# Antibody Fv designs against a YbaK-associated domain

The target is a YbaK/aminoacyl-tRNA synthetase-associated domain-containing protein from the Bacteroidota/Chlorobiota group.

Target sequence: MPISEKLQKLLQEEKVKYEILPHPKAYTAQEVAHSLHTSGKQCAKAVIITVDGKYHMAVIPAHHKVNLQKIKDILKAIDIKLAKEDDLRTLFPDSELGAEPAMGNLYNMPVLIAWQLAEKEEIIFNAGSHTECIKMNYKDYEKITKPIVGDISDIPL

Starting Fv, numbered sequentially along each chain: VH: EVQLVQSGAEVKKPGESLKISCKGSGYSFTNDWIGWVRQMPGEGLEWLGIIFPGHSYTKYSPSFQGQVTISVDKSINTAYLHWSSLKASDTAMYFCARMGIKPDGNGTYFYAFDPWGQGTLVTVSS VL: EIQMTQSPSTLSASVGDRVTITCRASQSIDDDLAWYQQKPGKAPKLLIYKASNLESGVPSRFSASGSGTEFTLTISGLQPDDFATYYCQQGYGLTFAFGQGTKVEIK

A model of the two together, with the target as the first chain:
Amino acid sequence: MPISEKLQKLLQEEKVKYEILPHPKAYTAQEVAHSLHTSGKQCAKAVIITVDGKYHMAVIPAHHKVNLQKIKDILKAIDIKLAKEDDLRTLFPDSELGAEPAMGNLYNMPVLIAWQLAEKEEIIFNAGSHTECIKMNYKDYEKITKPIVGDISDIPL
Amino acid sequence: EVQLVQSGAEVKKPGESLKISCKGSGYSFTNDWIGWVRQMPGEGLEWLGIIFPGHSYTKYSPSFQGQVTISVDKSINTAYLHWSSLKASDTAMYFCARMGIKPDGNGTYFYAFDPWGQGTLVTVSS
Amino acid sequence: EIQMTQSPSTLSASVGDRVTITCRASQSIDDDLAWYQQKPGKAPKLLIYKASNLESGVPSRFSASGSGTEFTLTISGLQPDDFATYYCQQGYGLTFAFGQGTKVEIK
Repeated sequence: MPISEKLQKLLQEEKVKYEILPHPKAYTAQEVAHSLHTSGKQCAKAVIITVDGKYHMAVIPAHHKVNLQKIKDILKAIDIKLAKEDDLRTLFPDSELGAEPAMGNLYNMPVLIAWQLAEKEEIIFNAGSHTECIKMNYKDYEKITKPIVGDISDIPL
Repeated sequence: EVQLVQSGAEVKKPGESLKISCKGSGYSFTNDWIGWVRQMPGEGLEWLGIIFPGHSYTKYSPSFQGQVTISVDKSINTAYLHWSSLKASDTAMYFCARMGIKPDGNGTYFYAFDPWGQGTLVTVSS
Repeated sequence: EIQMTQSPSTLSASVGDRVTITCRASQSIDDDLAWYQQKPGKAPKLLIYKASNLESGVPSRFSASGSGTEFTLTISGLQPDDFATYYCQQGYGLTFAFGQGTKVEIK
């Protein structure tokens, strides 16, 4: 089953309002935001990390960089690192690289989310390809993913 | 040792302002939410709201939205509960509590209120 | 808003008894439930988190179970120190609600 169909089935089973946003092929948050006529501040990306040997999903503003030390401090972890590209291909076989859906519960991964996204009314994230996004109410996203909300990212210099 | 120490009891009149405090120690104050909980005399527990001290991001219970203000001064690891104009119905015990993350051993997490402050009794009467 | 209902409101029991307290949620909360003990004039104390996990330092005579909408707290072999009011609390998402409490009184 294609990942966008898995996403929609989950959201339909949870009885959650969502919107599929097709757009021209885009690789950056700025390109996606332009195509969708949005500020981009509610656009999220998924960054896969290992925390003491277990995969976790860090969901951050698309224009931010994940801060591993901040996450380490929040989780009181011993060892934390970015997942390797080969791991991503194994974990997300039905998604284009860099377009992984920001829904860790589909992959049995705990979700951490940046507080900047948690304060928005809506969240937008890739639906497995560089041509499709999902937009949904943040409170519904929070109910489904049950995230740890915290300070987990930085604006790049 | 993680501790939350609250300010002392208050006796006030209706219409007066009040700010009570909750000082955290023994943990990274900016990494854990702080919650405020009310207990009216002889009654149960009611959550008022939570704040993430690192960036003062706040969520309120719908029942209390607009009635109180929650804030922090992270330079002194202190959270506050503030009324601009007290009412007699604000008479209650007020607790702060740290909302820490508890791993469940199955790769998921739970936010728990632990520890709690000792409570601040607020009495509002004419 | 998720509502939590506890039963019974008050319970009288003797030392050594097995006591069961029930908590019901108005909608499914999976296992996102905690139990607290509160003694008169004191702050609540965490007993159980995530429906069934015993907090460190809590005696093993306390246990809990449930998921979805129905949850129980059990005290096996009630002790004098267990005289208190017990609250369930749902933590589904970053919103919360407490049950109205169950007062456990010694006979």

All structures and binding effects here are model predictions, and experiments might show otherwise.

## Heavy-chain CDR-H3 and CDR-H2

The heavy-chain Y111A mutant ranks about level with the starting design, which remains the reference. Alanine gives up tyrosine's packing on target I148 and its hydrogen bond to the target V149 backbone. Contacts shift elsewhere, and new ones, including light-chain Q27 with target K143, may compensate.

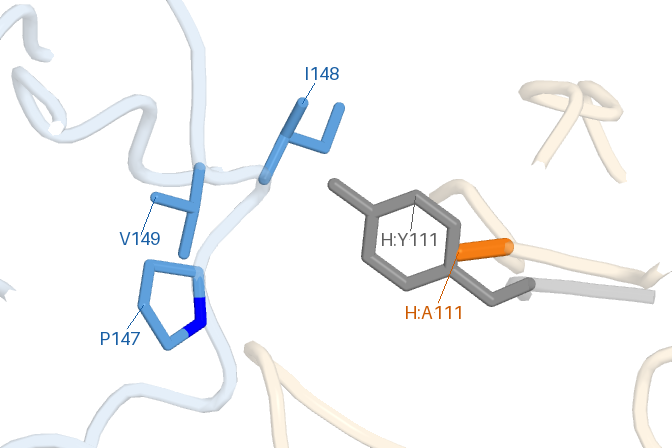
Heavy-chain Y111A beside target P147, I148 and V149, with the old side chain gray, the new one orange and target residues blue. These views use one predicted model apiece and draw its polar contacts as dashes; the text goes by what most predictions agree on, which may be fewer bonds.

Heavy-chain Y57F brings a predicted gain and becomes the reference. The ring still lies against target A118 and E119, but the hydrogen bond to the A118 backbone disappears with the hydroxyl. That bond may not repay the cost of stripping water from a polar group.

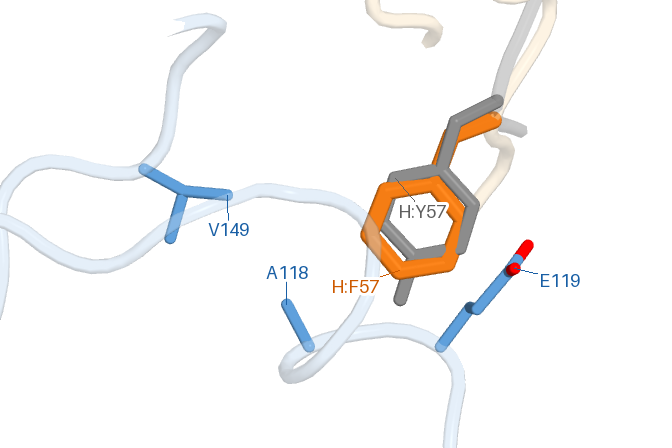
Heavy-chain Y57F with target A118, E119 and V149.

With heavy-chain I101T, the design ranks lower. Threonine still touches target I148 and adds a hydrogen bond to the target I74 backbone. Isoleucine's larger nonpolar surface is probably worth more here.

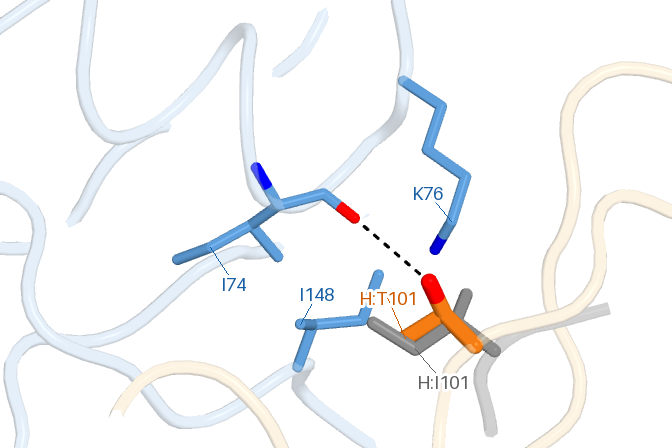
Heavy-chain I101T with target I74, K76 and I148.

Heavy-chain H55A ranks higher and joins Y57F in the reference. Histidine packs against and hydrogen-bonds to target W115 and D151, whereas alanine only rests on W115. The lost contacts do not explain the gain, though a small side chain may relieve crowding.

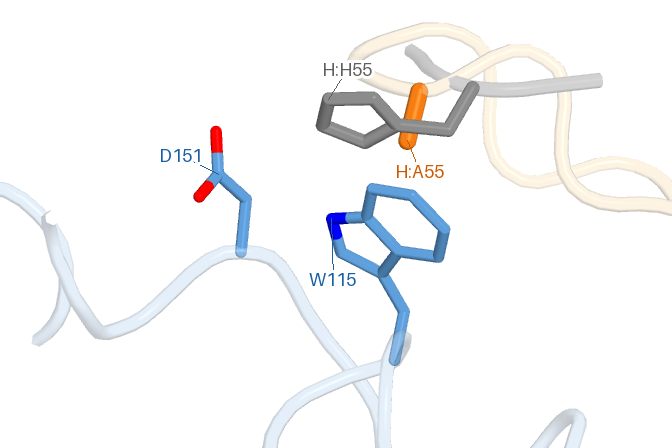
Heavy-chain H55A with target W115 and D151.

Heavy-chain F57L makes little predicted difference and is not kept. Leucine covers target A118 and E119 but loses the ring's contact with target W115, which heavy-chain F52 picks up. Position 57 appears to need nonpolar bulk more than aromaticity.

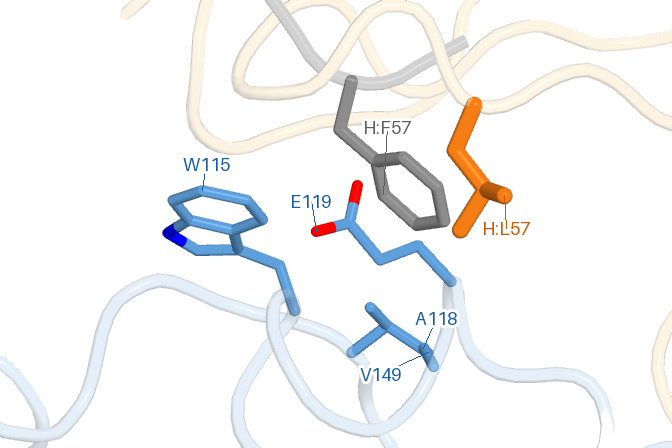
Heavy-chain F57L with target W115, A118, E119 and V149.

## Around target K146 and K76

A predicted loss follows light-chain D30Y in CDR-L1. Tyrosine preserves the packing on target K146 but cannot replace aspartate's salt bridge, suggesting that the charge matters. Heavy-chain W33 also loses its hydrogen bond to the target V149 backbone.

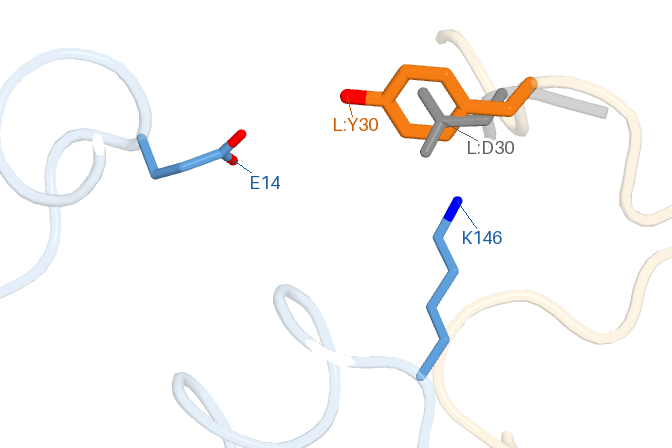
Light-chain D30Y with target E14 and K146.

Heavy-chain D32G in CDR-H1 leaves the ranking essentially unchanged, so the aspartate stays. Its salt bridge to target K76 vanishes, and glycine makes no lasting contact. Either this pairing contributes little, or new packing of heavy-chain F52 on target W115 offsets its loss.

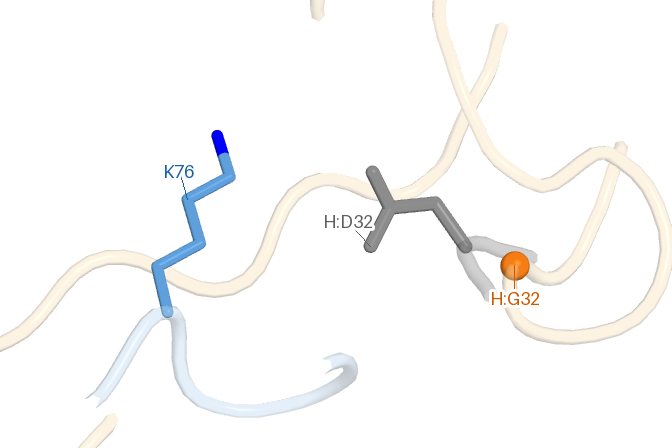
Heavy-chain D32G with target K76.

## CDR-H2 against target A118 and G150

The heavy-chain F57K mutant ranks lower. Lysine touches target A118 and hydrogen-bonds to its backbone, but gives up the packing on target W115 and E119. Together with the tyrosine and leucine results, this suggests that nonpolar coverage serves the site better than a bond to that backbone.

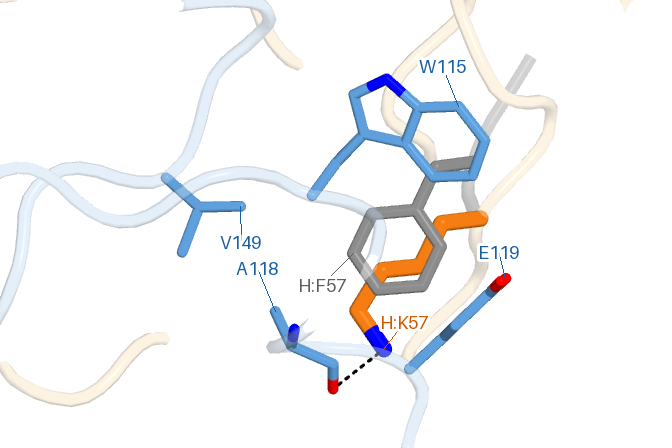
Heavy-chain F57K with target W115, A118, E119 and V149.

For heavy-chain F52S, the predicted loss is large. Phenylalanine lies across target G150 and D151, while serine makes no stable contact. Glycine leaves its backbone exposed to a flat ring, and serine is probably too short to cover that surface.

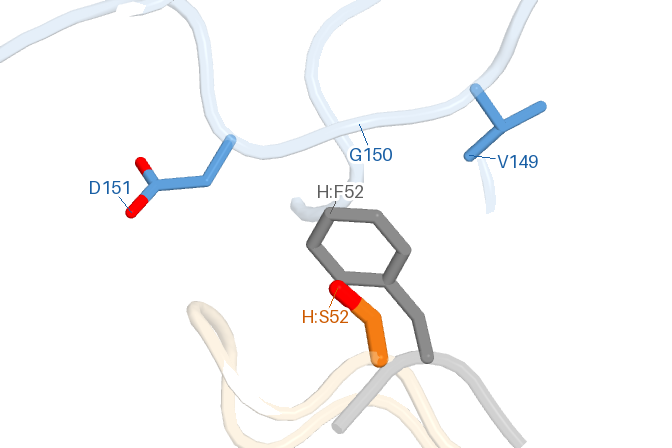
Heavy-chain F52S with target V149, G150 and D151.

## CDR-L3 and CDR-H3

Light-chain G93Y ranks below the reference. Glycine only grazes target E142, while tyrosine reaches target K146. However, light-chain Y92 loses contact with target K143, and light-chain L94 with E142, so the added bulk seems to unsettle the loop.

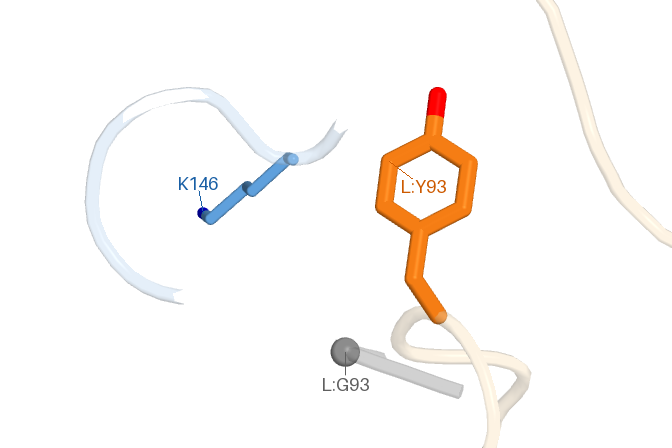
Light-chain G93Y with target K146, the old binder overlaid on the new pose.

Heavy-chain G100D yields a predicted gain and is carried forward alongside Y57F and H55A. Glycine has no steady contact, whereas aspartate forms a salt bridge with target K76. The gain plausibly comes from adding this charge pair without displacing other contacts.

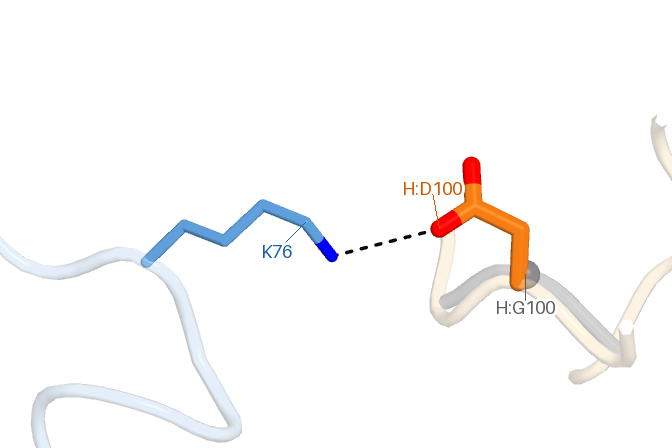
Heavy-chain G100D with target K76.

The light-chain G93R mutant ranks far lower. In place of glycine's faint contact, arginine forms a salt bridge with target E14, packs on target K143 and hydrogen-bonds to its backbone. Meanwhile, heavy-chain W33 and light-chain L94 lose contacts with target V149, and heavy-chain F52 with target D151. As with tyrosine, a large side chain here appears to cost more elsewhere than it adds locally.

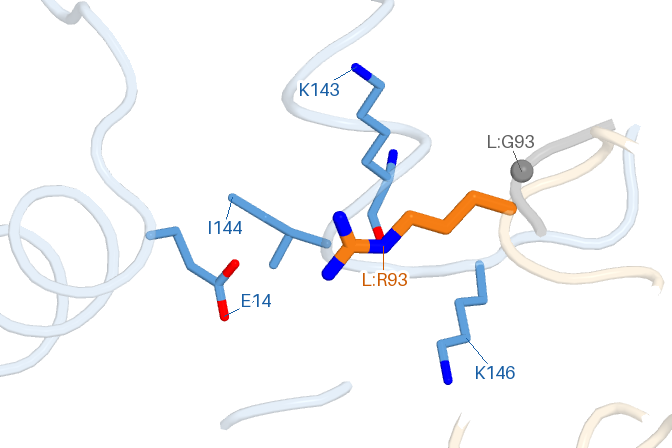
Light-chain G93R with target E14, K143, I144 and K146.

## Along CDR-H3

Heavy-chain K102L is neutral in the ranking and is not adopted. Neither lysine nor leucine engages the target consistently, which likely explains why removing the charge matters so little.

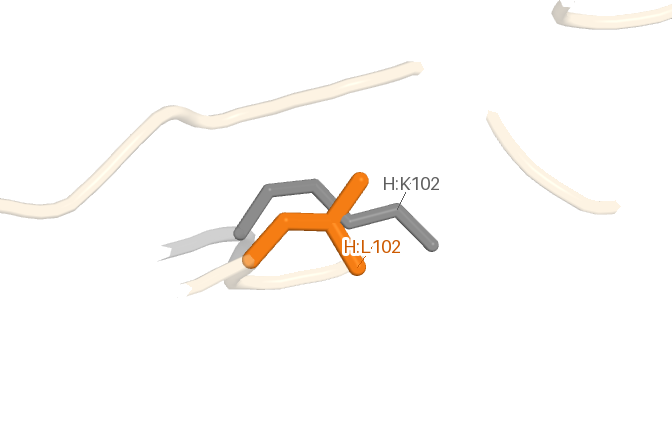
Heavy-chain K102L, with no target residue near enough to draw.

Heavy-chain Y111R produces a predicted loss. Arginine retains the hydrogen bond to the target V149 backbone but not the packing on target I148, and heavy-chain K59 loses its salt bridge to target E142. Alanine is tolerated despite also losing that packing and salt bridge, so the likelier problem is a bulky positive group beside a nonpolar patch.

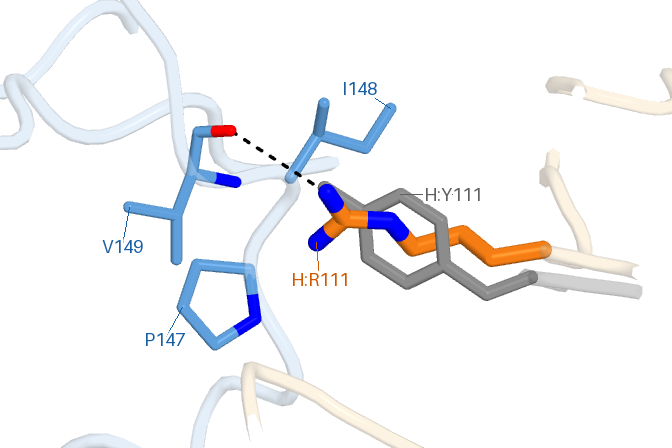
Heavy-chain Y111R with target P147, I148 and V149.

The design also ranks lower with heavy-chain Y109F. The ring keeps its place against target H56, L75, P110 and I148, and only the hydrogen bond to H56 goes. Unlike the hydroxyl at heavy-chain position 57, this one appears useful, perhaps because the surrounding packing holds it against its partner.

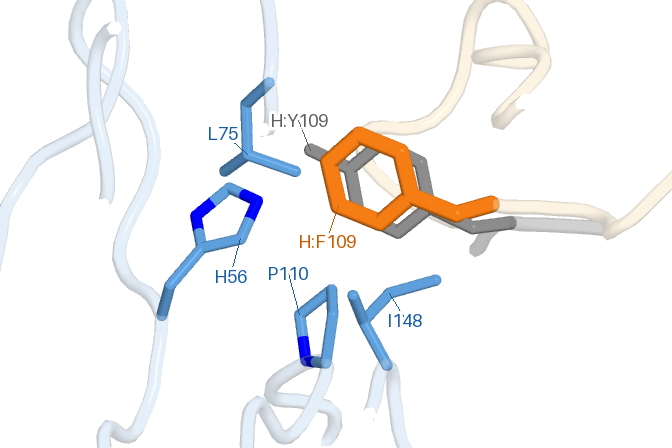
Heavy-chain Y109F with target H56, L75, P110 and I148.

Heavy-chain N106A gives no clear predicted change, and the reference stands. Asparagine and alanine each merely brush target K54, so the position seems peripheral.

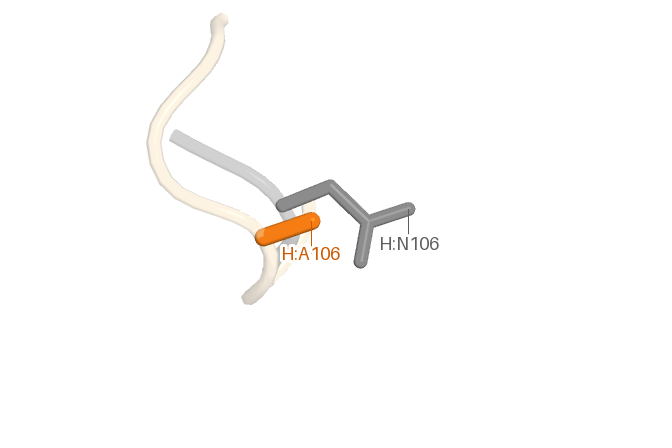
Heavy-chain N106A, with no target residue close enough to show.

## The assembled interface

The best design carries heavy-chain Y57F, H55A and G100D. It ranks far higher than the start, and its interface is predicted with confidence.

Final sequence: VH: EVQLVQSGAEVKKPGESLKISCKGSGYSFTNDWIGWVRQMPGEGLEWLGIIFPGASFTKYSPSFQGQVTISVDKSINTAYLHWSSLKASDTAMYFCARMDIKPDGNGTYFYAFDPWGQGTLVTVSS VL: EIQMTQSPSTLSASVGDRVTITCRASQSIDDDLAWYQQKPGKAPKLLIYKASNLESGVPSRFSASGSGTEFTLTISGLQPDDFATYYCQQGYGLTFAFGQGTKVEIK

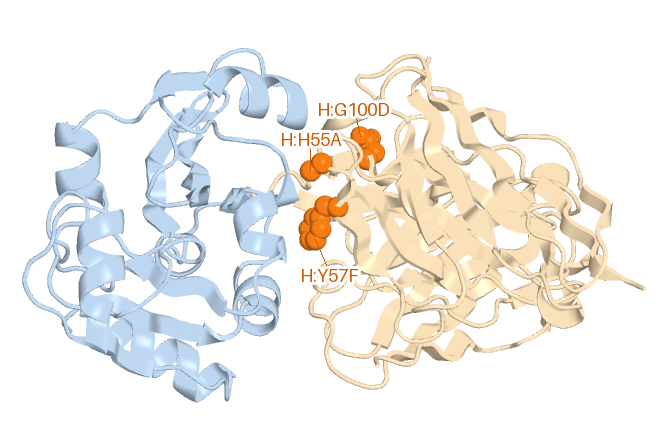
The final complex, with the target pale blue, the binder pale orange and the side chains changed by heavy-chain H55A, Y57F and G100D as orange spheres.

## What the target wants

The predictions favor nonpolar coverage of the target's I148 to D151 stretch. Heavy-chain position 52 wants a broad side chain such as phenylalanine over G150 and D151, and position 101 prefers isoleucine to threonine against I148. Heavy-chain position 109 wants tyrosine, with its ring on target L75, P110 and I148 and its hydroxyl bonded to target H56. Heavy-chain W33 and light-chain L94 cover target V149, though no mutant tests them directly.

Near target W115, A118 and E119, the favored side chains are also nonpolar: a small alanine at heavy-chain position 55, and phenylalanine or leucine at 57. Target lysines favor well-placed acids, with heavy-chain D100 facing K76 and light-chain D30 facing K146. Light-chain D32 also pairs with target K146, and heavy-chain K59 with target E142, but their contributions are not isolated.

The predictions argue against bulk at light-chain G93, positive charge at heavy-chain positions 57 and 111, and serine at heavy-chain 52. Heavy-chain positions 32, 102 and 106 tolerate the edits tried. Above all, a new hydrogen bond or salt bridge tends to be a poor trade when it costs existing packing.